Biochemist: The target, a DUF721 domain-containing protein, presents a greasy helical surface bordered by charges. How does a minibinder cover the hydrocarbon while satisfying the polar groups around it?

The target sequence: MKTSSPKPFSSILETVIQNLGIGGKLKKAEAMDKWAEVVGEQIGRVTAPVRIEGETLVVHVTSSAWRNELVFLKKELITKVNNSVGQEIIKEIIFR

The starting binder, 79 residues long: MTIKDIFRAAAEEFDGEAARIVSGITNEETKKAAKKELRRGFRRIVLRYLKEAGKTIPADMLDEYVSIVVDRFVKESLA

Structural biologist: Mainly with its first and third helices, which meet target Phe9, Ile12, Leu13 and Leu26, while a loop reaches target Glu30 and Asp33. Nothing here is measured: all structures and effects on binding are computed predictions.

Biochemist: Each step edits the best design so far, the parent sequence. What does p.Ala11Gln do?

Structural biologist: It is predicted to bind worse. Binder Ala11, in helix 1, nestles against target Phe9, Ser10 and Leu13. Glutamine adds hydrogen bonds to the target backbone, but binder Phe7, Arg8 and Val69 all lose target Leu13. Despite new contacts along helix 3, the larger side chain probably disrupts the fit, and alanine stays.

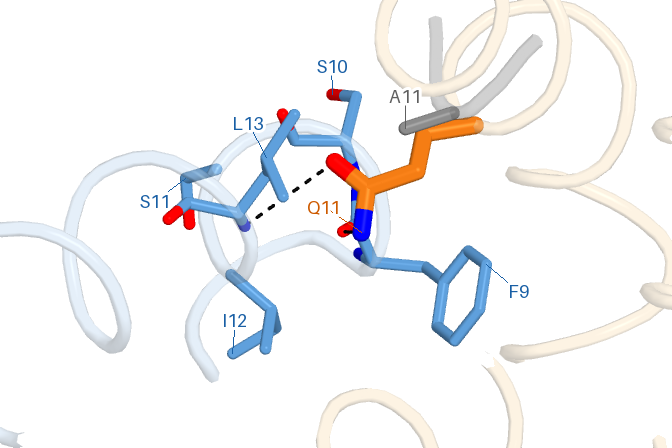
The p.Ala11Gln edit near target Phe9, Ser10 and Leu13, with the old side chain gray, the new one orange and target residues blue. These views use one predicted model apiece and draw its polar contacts as dashes; only those that persist from model to model count as bonds in the text.

Biochemist: And p.Lys4Glu?

Structural biologist: This edit is expected to help and enters the parent sequence. Either side chain lies against target Ile17 and Leu26, and binder Arg8 now also reaches that isoleucine. Glutamate may help position the arginine, one helical turn away, by replacing repulsion with attraction.

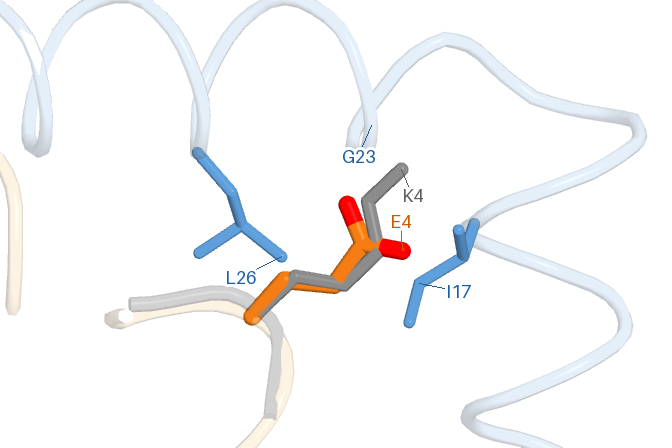
The p.Lys4Glu edit beside target Ile17 and Leu26.

Biochemist: What about p.Phe42Trp, in helix 2?

Structural biologist: Predicted binding is about the same, so phenylalanine stays. The larger ring keeps target Phe9 and adds target Leu13, while binder Val70 loses target Phe9. Gain and loss may cancel.

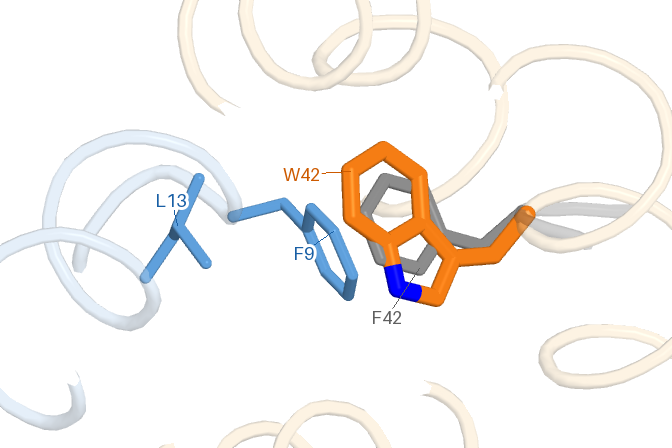
The p.Phe42Trp edit with target Phe9 and Leu13.

Biochemist: How does p.Arg72Thr fare, in helix 3?

Structural biologist: It is level by the score and is not kept. Arginine lies along target Ile12, Val16 and Leu20, whereas the shorter threonine misses the leucine. The positive charge seems dispensable.

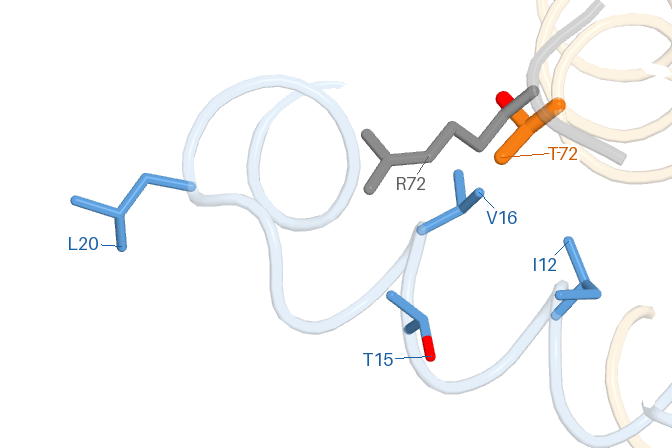
The p.Arg72Thr edit near target Ile12, Val16 and Leu20.

Biochemist: What of p.Phe42Tyr + p.Arg72Glu?

Structural biologist: The pair is predicted to bind better, and both carry forward. Tyrosine retains target Phe9, and glutamate spans target Ile12, Val16 and Leu20 as arginine does, while binder Phe7 loses target Leu13. These contacts do not explain the gain, and neither edit can be credited alone.

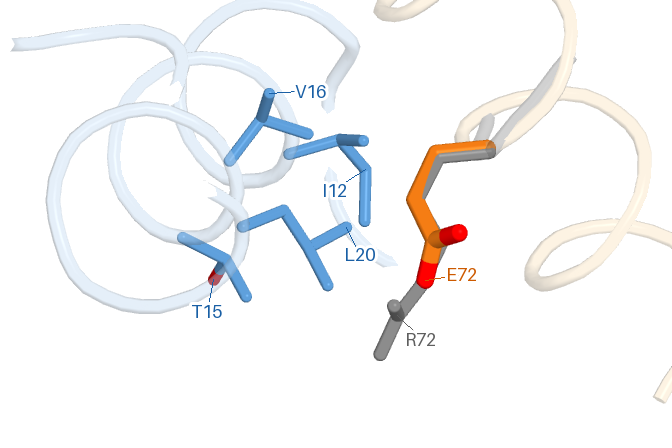
The p.Arg72Glu edit alongside target Ile12, Val16 and Leu20.

Biochemist: And p.Glu12Gln + p.Tyr42Pro?

Structural biologist: No real change is expected, and neither is adopted. Binder position 12 only grazes target Ser10 either way. Proline, like tyrosine, meets target Phe9, though it generally strains helices. Binder Phe73 gains target Pro8, and binder Arg8 loses target Leu13.

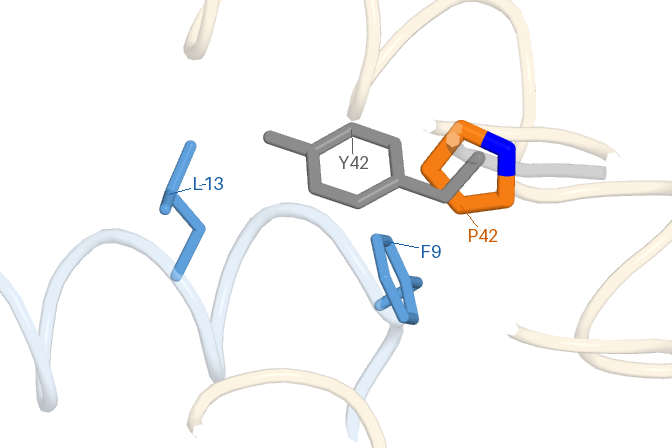
The p.Tyr42Pro edit with target Phe9 and Leu13.

Biochemist: What happens with p.Phe14Leu + p.Lys55Asn?

Structural biologist: That step is inferior by the score and is dropped. Leucine still touches target Phe9, but without an aromatic ring. In the binder's loop, Lys55 forms salt bridges with target Glu30 and Asp33, which asparagine trades for a hydrogen bond to the aspartate. Losing the charge, the ring or both could be responsible.

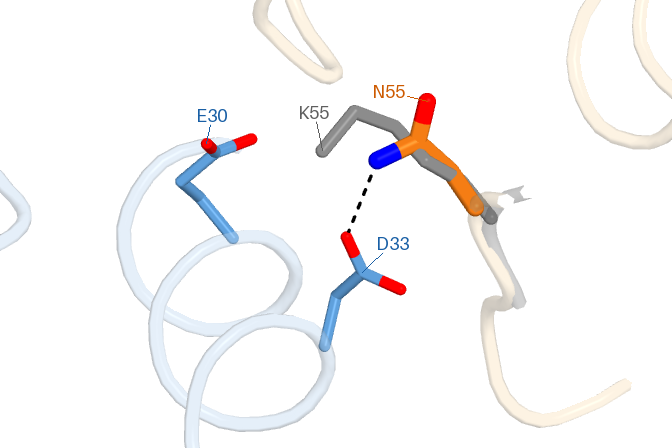
The p.Lys55Asn edit facing target Glu30 and Asp33.

Biochemist: What does p.Ala79Gln do?

Structural biologist: It is predicted to be neutral, so the parent sequence stands. Neither residue, at the binder's C-terminus, holds a lasting contact with the target, although binder Ile3 picks up target Asp33.

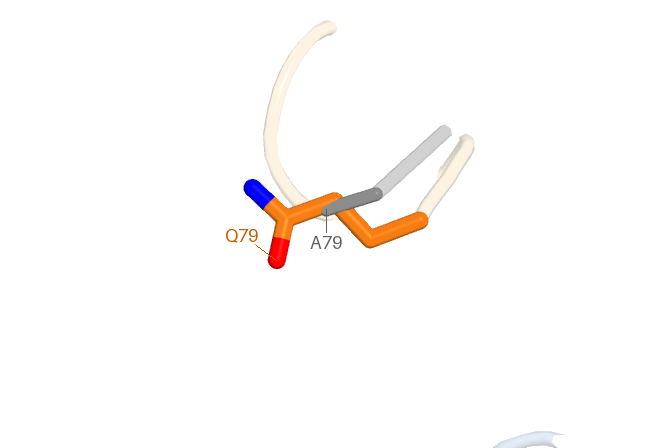
The p.Ala79Gln edit, with no target residue near enough to draw.

Biochemist: How about p.Phe7Ile + p.Asp15Ile, both in helix 1?

Structural biologist: This variant is predicted to bind far worse and is discarded. Binder Asp15 hydrogen-bonds to the backbone of target Phe9 and Ser10 and to the serine's side chain, whereas isoleucine merely brushes them. Binder Ile7 keeps target Leu26 and adds Leu13, but binder Ala11 loses that contact with Leu13, and binder Ile68 loses target Lys25. Aspartate suits the exposed amides at the start of a target helix, so losing this cap is a plausible cause, though the edits are not separated.

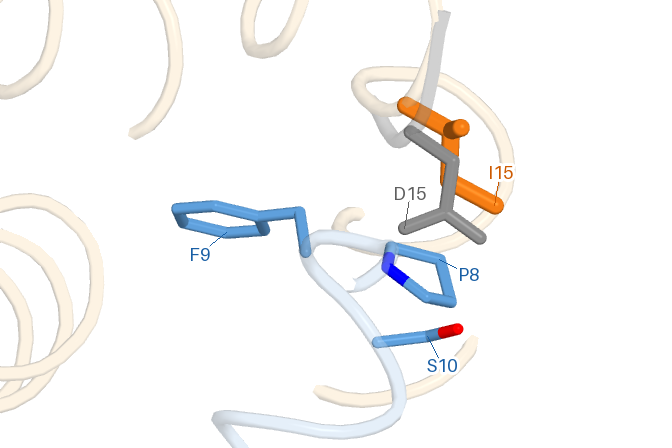
The p.Asp15Ile edit near target Pro8, Phe9 and Ser10.

Biochemist: And p.Pro58Leu, in the loop?

Structural biologist: It is superior by the score and joins the parent sequence. Leucine rests on target Met32, as proline does. Binder Thr56 gains a further hydrogen bond to target Asp33, and binder Phe73 reaches target Pro8. Leucine may suit the greasy methionine while letting the loop settle more freely.

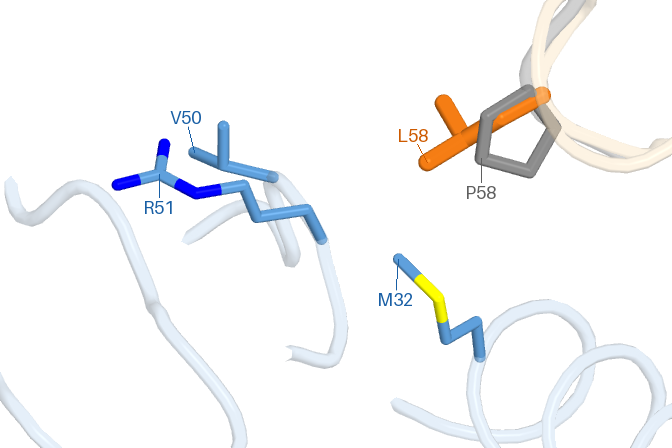
The p.Pro58Leu edit with target Met32, Val50 and Arg51.

Biochemist: What about p.Asp15Asn + p.Ala79Gln?

Structural biologist: Predicted binding hardly moves, and neither is retained. Asparagine preserves the hydrogen bonds to target Phe9 and Ser10, though it sits less snugly against the serine. Binder Gln79 finds no steady partner.

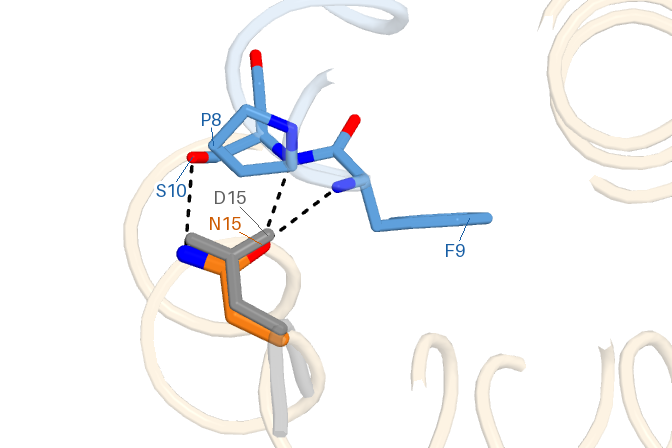
The p.Asp15Asn edit beside target Pro8, Phe9 and Ser10.

Biochemist: And p.Asp15Asn alone?

Structural biologist: It too is level by the score, so aspartate stays. The same hydrogen bonds survive, and binder Glu12 adds one to target Ser10, while contacts with target Ile17 and Pro8 drop away at binder Arg8 and Phe73. Hydrogen bonding appears to matter more than charge at binder position 15.

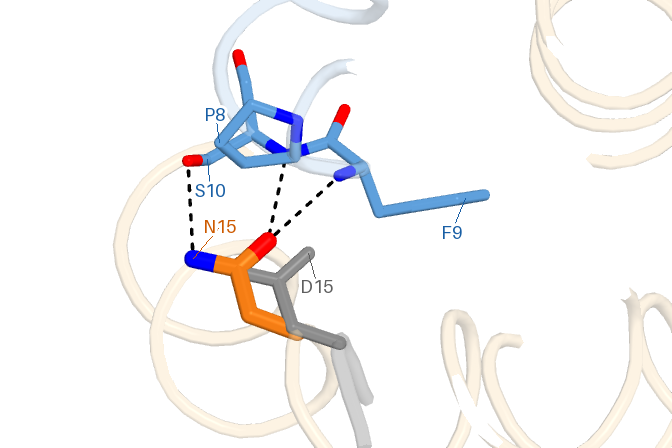
The p.Asp15Asn edit with target Pro8, Phe9 and Ser10.

Biochemist: How does p.Phe73Tyr fare?

Structural biologist: It is expected neither to help nor to hurt, and is left out. This helix 3 ring still covers target Phe9 and Ile12 but loses target Pro8, and the hydroxyl gains no hydrogen bond to the target.

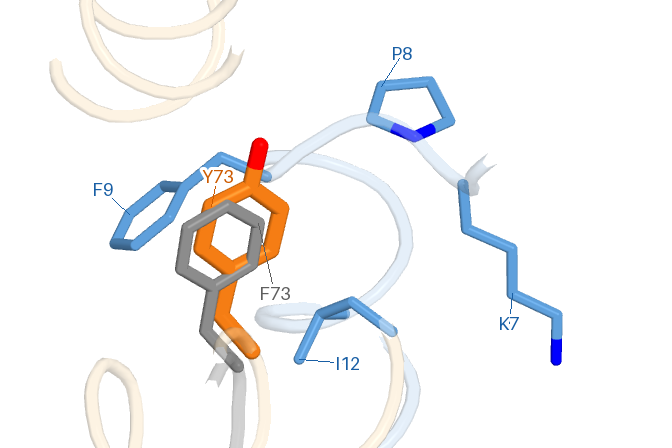
The p.Phe73Tyr edit near target Pro8, Phe9 and Ile12.

Biochemist: What does p.Ala79Gln do on the present parent sequence?

Structural biologist: Again the prediction is essentially unchanged, and alanine remains. Glutamine just skims target Thr3, where alanine has no stable contact, and binder Phe73 loses target Pro8.

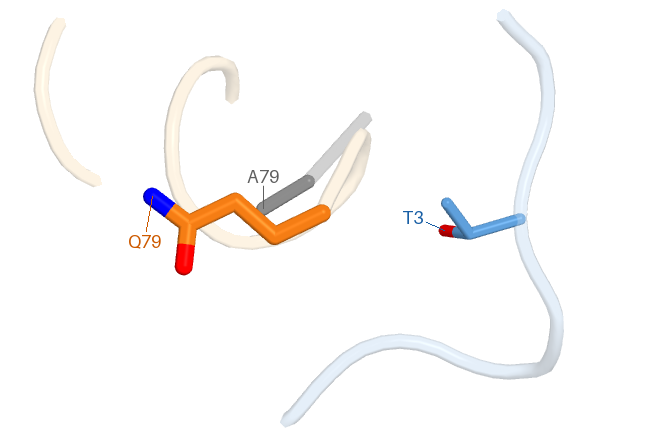
The p.Ala79Gln edit beside target Thr3.

Biochemist: And p.Asp15Asn + p.Val69Thr?

Structural biologist: Together they are expected to hurt, and are not kept. Asparagine again holds its hydrogen bonds and is neutral alone, which points to the threonine. Binder Val69, in helix 3, sits against target Phe9 and Leu13. Threonine keeps both contacts but probably pays for burying a hydroxyl among hydrocarbons.

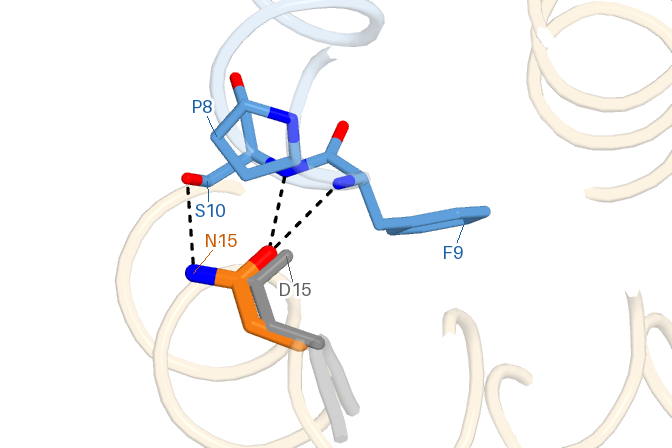
The p.Asp15Asn edit alongside target Pro8, Phe9 and Ser10.

Biochemist: What about p.Phe7Tyr?

Structural biologist: It is predicted to bind worse, so phenylalanine stays. Both rings touch target Leu26, but with tyrosine, binder Ile68 loses target Ile22. The hydroxyl may fit poorly in these nonpolar surroundings and shift nearby packing.

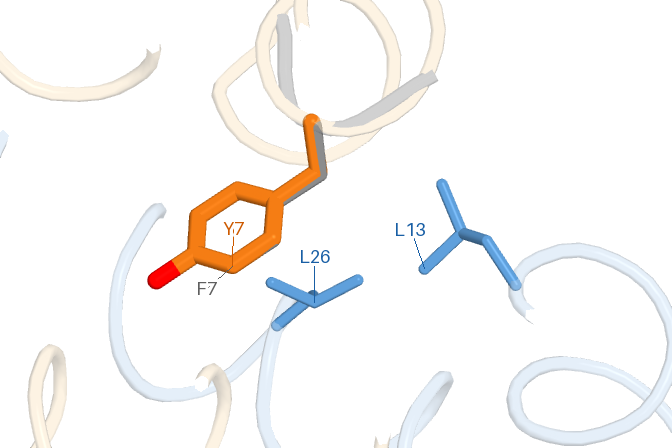
The p.Phe7Tyr edit with target Leu13 and Leu26.

Biochemist: Which design comes out best overall?

Structural biologist: The one carrying p.Lys4Glu + p.Phe42Tyr + p.Pro58Leu + p.Arg72Glu. It is predicted to bind far better than the start, and its interface is modelled with confidence.

Its sequence: MTIEDIFRAAAEEFDGEAARIVSGITNEETKKAAKKELRRGYRRIVLRYLKEAGKTILADMLDEYVSIVVDEFVKESLA

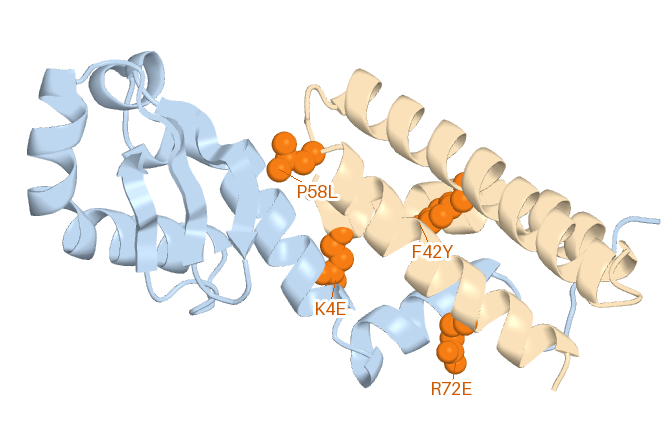
The whole final complex, with the target pale blue, the binder pale orange and side chains that differ from the start as orange spheres.

Biochemist: So what does this target want from a binder?

Structural biologist: The predictions favor a nonpolar center: small Ala11 and greasy Val69 from the binder against target Phe9 and Leu13, binder Phe14 and Phe73 around that same phenylalanine, and binder Phe7 on target Leu26. At the edges, they favor a hydrogen-bond acceptor at binder position 15, glutamate at 4 and leucine at 58, probably with lysine at 55 facing target Glu30 and Asp33. Binder Tyr42 and Glu72 are favored as a pair, although both positions tolerate other residues, and position 79 matters little. They disfavor bulk at binder position 11 and hydroxyls at 7 or 69. On the less certain evidence of paired edits, they also argue against giving up the hydrogen bonds at 15 or the salt bridges at 55.